The starting design, a 74-residue minibinder, lay with its third helix across strands of its target, a bacterial glyoxalase/bleomycin resistance protein/dioxygenase.

Target sequence: MKMNPVIHFEMPANDRERMSDFYSGVFGWQMNMMGPDMGNYVIAMTTDSDEKGPKKPRAINGGFFHVTDDNPMKHPSVVIQVEDIKEHNERLK

Starting design: DNINLNGMTIDDFIELLKKILKEADEDDKELRELLRELIEKLEELKKNPKPHPSEQGYLFEQTVRVIKAYYKRQ

Structure prediction before any mutation:
């Protein structure tokens, strides 16, 4: 039976600059602020990573979605990898 | 070519991934396949935007992660 791991987190953010300053300052995360056509999403790299993913066992990277008055979703969530074995095996060799 | 990834558009990422695909070692089949898949997914996202952040967020994270890894190796 195949297990489907958590591979990514999603968190809300009202003030992406303040949020980015906090996590980069306190935990050393590397934040990448996307533009408006990408929903002003902020990518959070929590650890050194390569094309295969985080280099540290147990680590996951994630991102922060912008909370707006029109879409005030404020709940964190996780991303679970589902049935992408072919792509995954090709990246791992 | 030092890339500022902050504020980049989907078009900017597609063009950068295509540039990397041209530069990548032709023997690195895994990287080349991953680049093609990311380009394809980003082009499809342009045509048919997804409303759910989790599907878009991971694609964006993969894209940035692959780009950063490539330039660290150069």
């Amino acid at each position: 039976m195949k297990m489907n791991p958590v591979i990514h987190f999603e968190m809300p953010a009202n003030d992406r600059e303040r949020m980015s300053d906090f996590y980069s300052g306190v935990f050393g995360w590397q934040m990448n602020m996307m533009g408006p056509d990408m929903g002003n999403y902020v990518i959070a790299m929590t650890t050194d990573s390569d094309e295969k993913g985080p280099k540290k066992p147990r680590a996951i990277n994630g991102g922060f979605f912008h909370v707006t008055d029109d879409n005030p979703m404020k709940h964190p969530s996780v991303v679970i990898q589902v049935e992408d074995i072919k792509e995954h095996n090709e990246r791992l060799k | 070519d030092n890339i500022n990834l902050n504020g980049m558009t989907i078009d900017d990422f597609i063009e950068l991934l295509k540039k990397i695909l041209k530069e990548a070692d032709e023997d690195d089949k895994e990287l080349r396949e991953l680049l093609r898949e990311l380009i394809e997914k980003l082009e499809e996202l342009k045509k048919n935007p997804k409303p759910h952040p989790s599907e878009q967020g991971y694609l964006f994270e993969q894209t940035v992660r692959v780009i950063k890894a490539y330039y660290k190796r150069q």

Along that helix, the binder's Phe60, Glu61 and Val64 covered a largely hydrophobic patch around the target's Ile43, while Arg65, Lys72 and Arg73 faced the acidic target loop from Asp48 to Gly53. The binder's N-terminal loop and first helix met the target between Met33 and Met38. All structures and outcomes here are unverified computational predictions, not measurements. Each trial made replacements in the template, the best design up to that point.

The first trial was Leu34Ser, and predicted binding held steady against the template. Leu34, in the second helix, had rested against the target's Glu51, whereas serine found no lasting partner. The binder's Glu61 also lost its hydrogen bond to the target's Asn61. Neither interaction seemed essential.

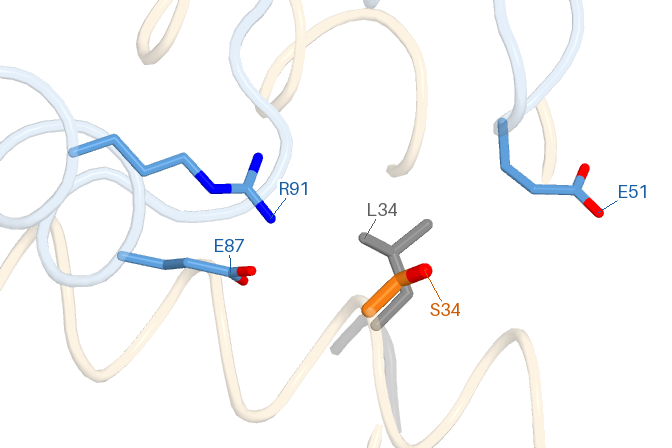
Leu34Ser near the target's Glu51, with the old side chain in gray, the new one in orange and target residues in blue. Each close-up shows one of several predicted models, with close polar atoms joined by dashes; the discussion ignores those that don't recur across predictions.

When it came to Pro53Leu, modelled binding stayed where it was. This proline in the third helix only grazed the target's Glu10 and Phe65. Leucine reached the target's Met38, but the binder's Glu61 and Val64 came away from its Met45, so gains and losses may have cancelled.

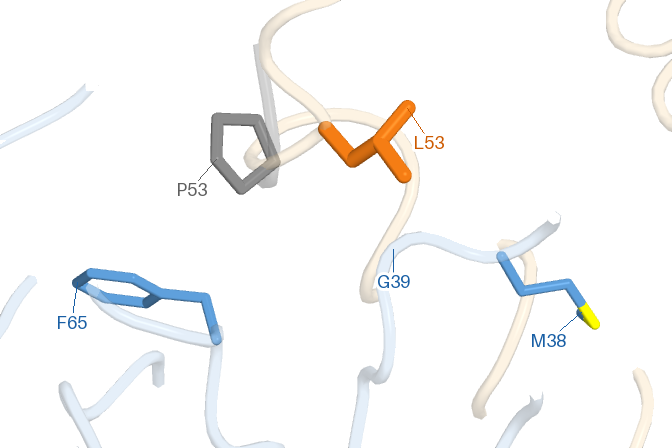
Pro53Leu with the target's Met38, Gly39 and Phe65.

The computed effect of Glu30Thr was negligible. The second-helix glutamate had merely brushed the target's Lys52, and threonine made no persistent contact, so there was probably little to lose.

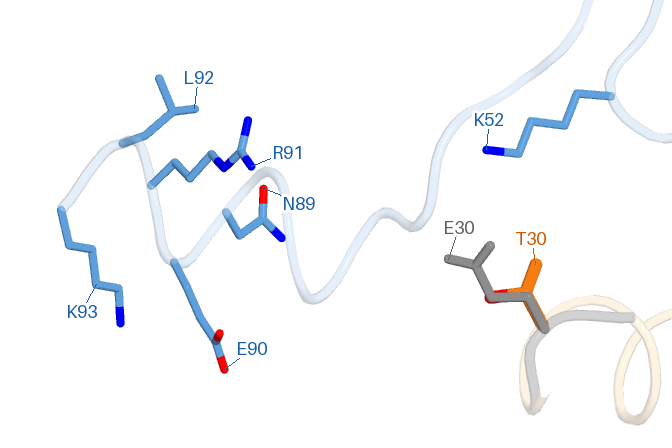
Glu30Thr with the target's Lys52 and Asn89 to Lys93.

The variant carrying Ile10Lys and Asp11Ser was predicted to bind more strongly than the template. In the first helix, Ile10 had touched the target's Met38 and hydrogen-bonded through its backbone to Asp37. Lysine gave up Met38 but kept that bond, adding a salt bridge to Asp37 and a hydrogen bond to its backbone. Position 11 had no stable contact before or after. Charge pairing is the likely explanation, though the replacements were never separated. Both were carried forward in the new template.

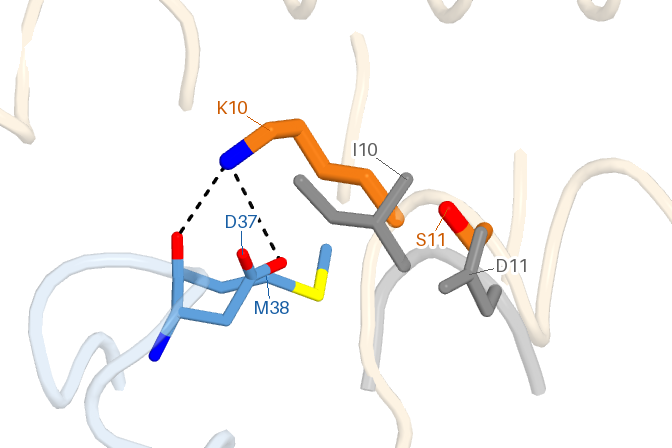
Ile10Lys and Asp11Ser with the target's Asp37 and Met38.

Pro53Trp with Glu61Gln left predicted binding about level. Proline now lay against the target's Gly39, a contact tryptophan did not keep. Glutamine preserved the hydrogen bond that Glu61 made to the target's His8 in this template, and stayed beside Ile43 and Asn61 while losing Met45. The negative charge therefore looked dispensable.

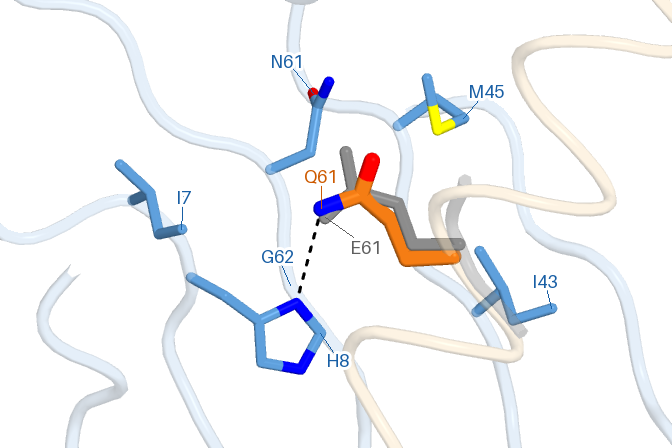
Glu61Gln with the target's His8, Ile43, Met45 and Asn61.

As for His52Phe, expected binding was essentially unchanged. From the loop before the third helix, histidine had touched the target's Phe65 and Asn71. Phenylalanine spread onto Met38, Gly39 and Tyr41, retained Phe65, and bonded through its backbone to Asn71. The contacts do not explain why this broader footprint brought no gain.

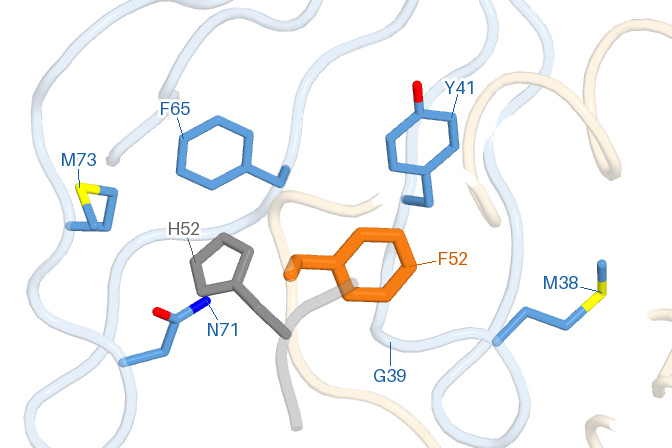
His52Phe with the target's Met38, Tyr41, Phe65 and Asn71.

Pro53Val had no appreciable effect on modelled binding. Valine exchanged proline's contact with the target's Gly39 for one with Tyr41, again suggesting a permissive position.

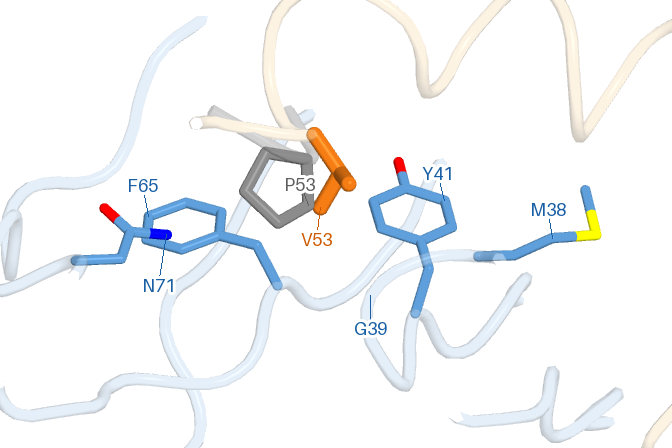
Pro53Val with the target's Gly39 and Tyr41.

The Phe13Thr and Arg65His variant was predicted to bind less strongly than the template. Phe13, in the first helix, had nestled against the target's Met34 and Met38, and threonine scarcely reached Met38. Arg65 had hydrogen-bonded to the backbone of the target's Asp50 and Glu51. Histidine bonded to that of Glu51 and Gly53 instead, losing Ser49 and Asp50. Either the smaller hydrophobic surface or the loss of a full positive charge could have been responsible.

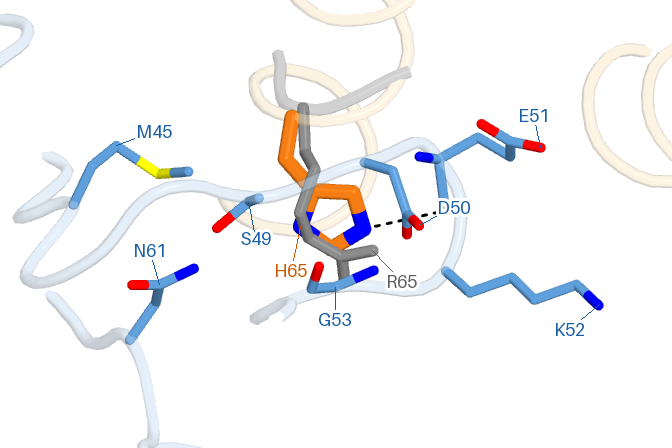
Arg65His with the target's Met45 and Ser49 to Gly53.

With His52Asp and Arg65Val, computed binding deteriorated. Aspartate lost histidine's contacts with the target's Phe65 and Asn71. Valine touched the target's Met45 and Ser49, but its side chain cannot donate hydrogen bonds, and those to the acidic loop vanished. Both losses plausibly mattered, though their shares are unknown.

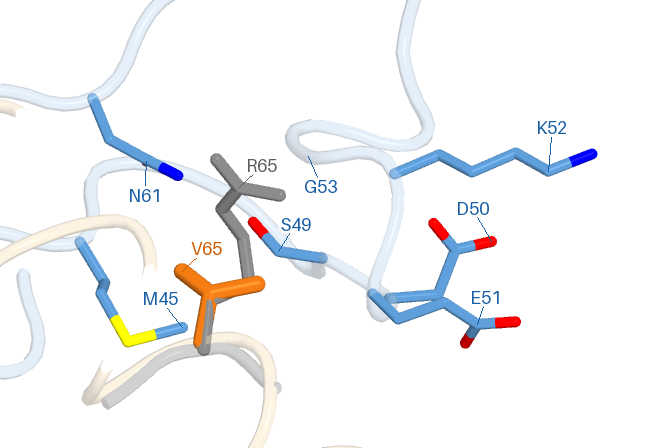
Arg65Val with the target's Met45 and Ser49 to Gly53.

When Leu34Tyr was combined with Phe60Trp, predicted binding got worse. Tyrosine only skimmed the target's Glu51, as leucine did in this template. Phe60 had sat against the target's Met38, Tyr41 and Ile43. Tryptophan missed Ile43, and so did the binder's Glu61 and Val64. The larger ring may have propped the helix away from the strand, although it was not tested alone.

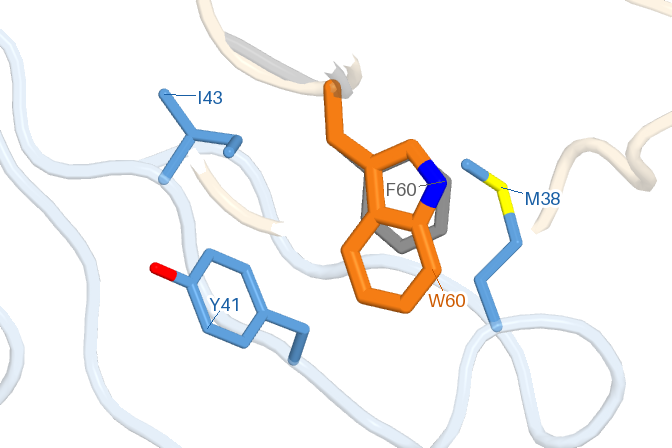
Phe60Trp with the target's Met38, Tyr41 and Ile43.

The modelled effect of Glu44Gln with Glu61Arg was strongly unfavorable. Position 44, in the second helix, stayed clear of the target. Arginine kept the glutamate's partners and added the target's Ile7 and Gly62. Elsewhere, however, the binder's Gly7 lost its backbone bond to Met33, its Phe60 left Ile43, and its Glu30 lost a salt bridge that it made to Lys52 in this template. A long, positive side chain may have fitted poorly at 61, but this pair cannot establish that.

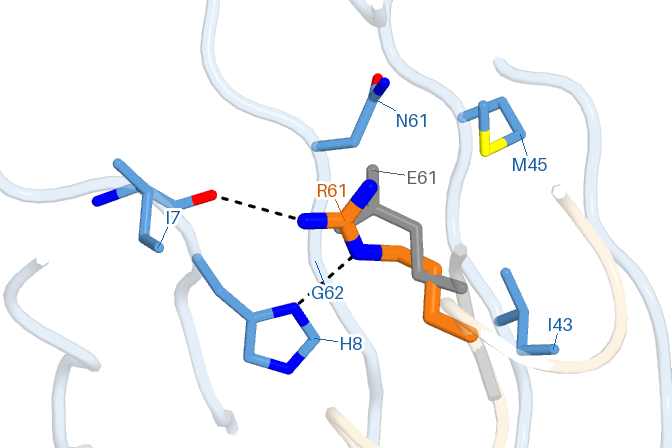
Glu61Arg with the target's Ile7, His8, Ile43 and Gly62.

The Pro53Gly and Glu61Tyr variant was expected to bind about as strongly as the template. Glycine lost the target's Gly39, which the binder's His52 picked up. Tyrosine kept the glutamate's neighbors, hydrogen-bonding to the target's Asn61 instead of His8. The binder's Gly7 and Phe60 lost the same contacts as in the previous trial, so neither those losses nor bulk alone readily explains that earlier drop.

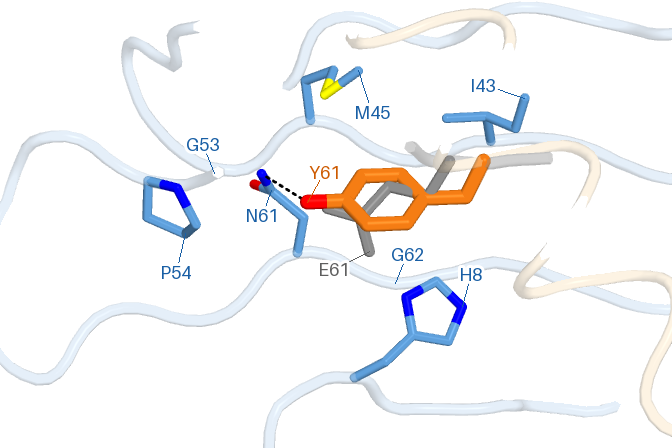
Glu61Tyr with the target's His8, Ile43, Met45 and Asn61.

Lys72Arg left predicted binding steady. Late in the third helix, arginine kept lysine's salt bridge to the target's Asp48 and added a hydrogen bond to the Ser49 backbone, but remained close to the like-charged Lys55 of the target. Either basic residue seemed to serve.

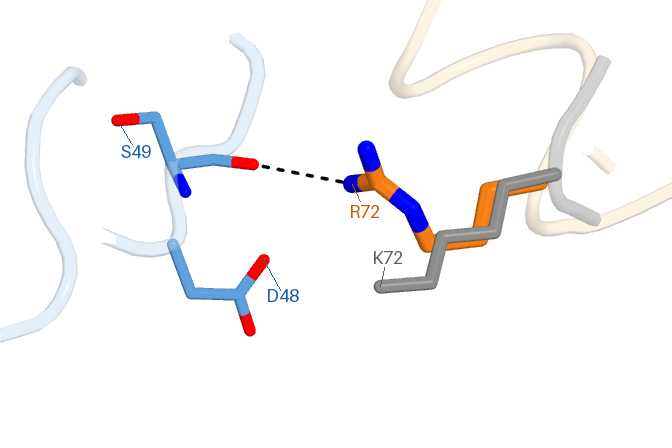
Lys72Arg with the target's Asp48 and Ser49.

When it came to Leu31Tyr, modelled binding got better. Leucine, in the second helix, had made no sustained target contact, whereas tyrosine lay against the target's Glu51. The binder's Asn6 also gained a hydrogen bond to the target's Asn32, while Glu30 lost its salt bridge to Lys52. The longer aromatic side chain probably helped by reaching the acidic loop. It joined Lys10 and Ser11 in the template.

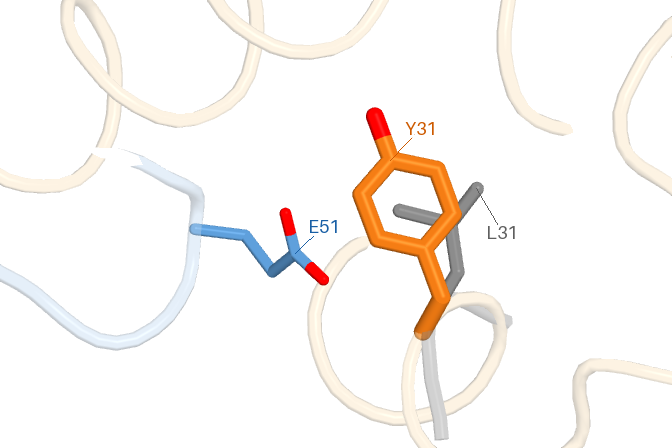
Leu31Tyr with the target's Glu51.

The predicted effect of Phe60Val was severely unfavorable. The model could no longer place the binder with confidence, so there were no new contacts to inspect. Valine was presumably too small to span the target's Met38, Tyr41 and Ile43. Together with the tryptophan variant, this suggested a site suited to phenylalanine's size and shape.

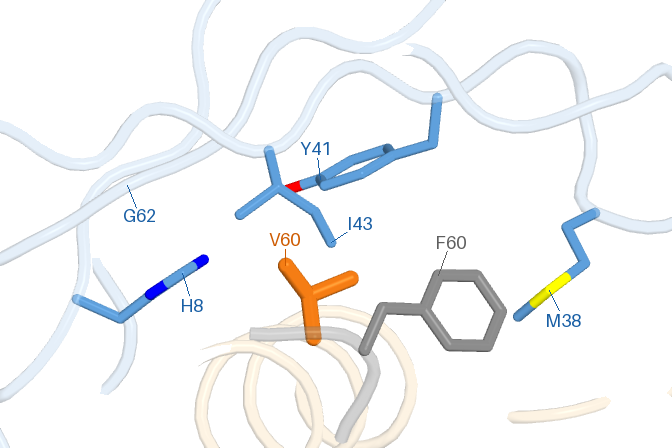
Phe60Val with the target's Met38, Tyr41 and Ile43.

The Arg65Glu variant was predicted to bind far less strongly than the template, and no reliable arrangement emerged. Arginine had lain against the target's Met45, Asp50 and Gly53 while hydrogen-bonding to the Glu51 backbone. Glutamate cannot donate that bond and would probably be repelled by the acidic loop. This single replacement supported the idea that losing arginine had also hurt the histidine and valine variants.

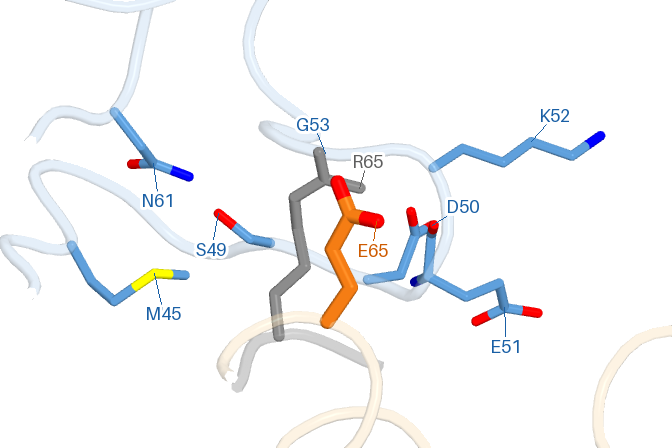
Arg65Glu with the target's Met45, Asp50, Glu51 and Gly53.

With Arg65Glu and Lys68Arg together, computed binding deteriorated sharply. Lys68, in the third helix, had hydrogen-bonded to the target's Asn32, but the uncertain placement left arginine's contacts unknown. Arg65Glu alone had sufficed for such a drop, and Arg68 did not rescue it.

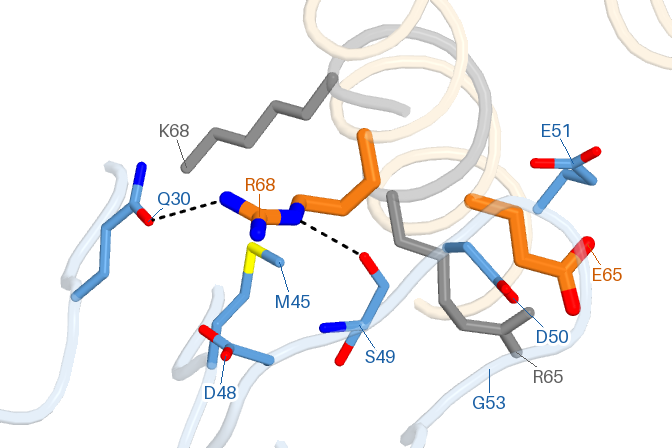
Arg65Glu and Lys68Arg with the target's Gln30, Met45 and Asp48 to Glu51.

As for Lys68Arg by itself, expected binding stayed where it was. Arginine kept the hydrogen bond to the target's Asn32 and added one to Gln30. Such bonds compete with water, which may explain the lack of benefit.

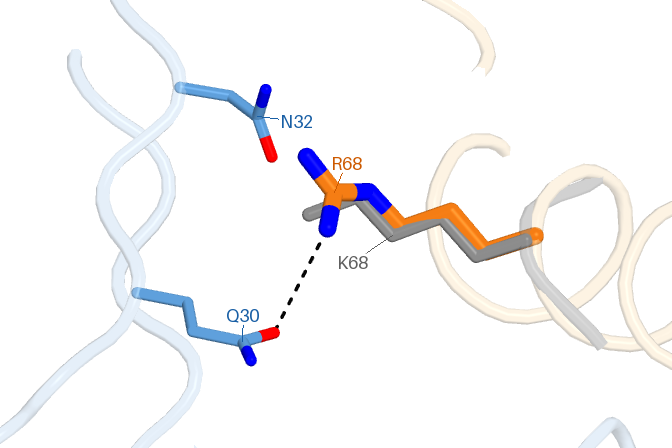
Lys68Arg with the target's Gln30 and Asn32.

The best design overall carried Ile10Lys, Asp11Ser and Leu31Tyr. It was predicted to bind far better than the starting design, with a confidently modelled interface.

Final design: DNINLNGMTKSDFIELLKKILKEADEDDKEYRELLRELIEKLEELKKNPKPHPSEQGYLFEQTVRVIKAYYKRQ

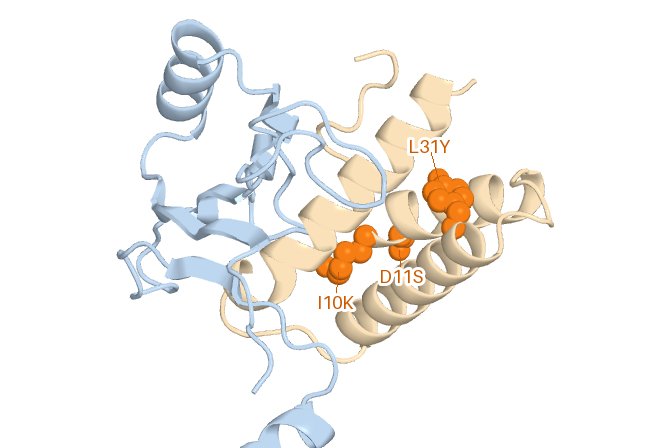
The final complex, with the target in pale blue, the binder in pale orange and the side chains that differ from the start as orange spheres.

For this target, the predictions favored two anchors on the binder's third helix: phenylalanine at 60, against the target's Met38, Tyr41 and Ile43, and arginine at 65, donating to the backbone of the acidic loop. They also favored tyrosine at 31 against the target's Glu51, and lysine at 10 opposite its Asp37, tested only alongside Ser11. Lysine or arginine suited positions 68 and 72, facing the target's Asn32 and Asp48. Position 61 accepted glutamate or, in paired replacements, glutamine or tyrosine, all able to hydrogen-bond to the target's His8 or Asn61, while position 53 tolerated everything tried.

The predictions argued most clearly against valine at 60 and a negative charge at 65. Paired trials also cautioned against tryptophan at 60, arginine at 61, histidine or valine at 65, aspartate at 52 and shrinking Phe13 away from the target's methionines. Extra contacts often brought no predicted gain, so the safer course was to preserve the anchors and build around them.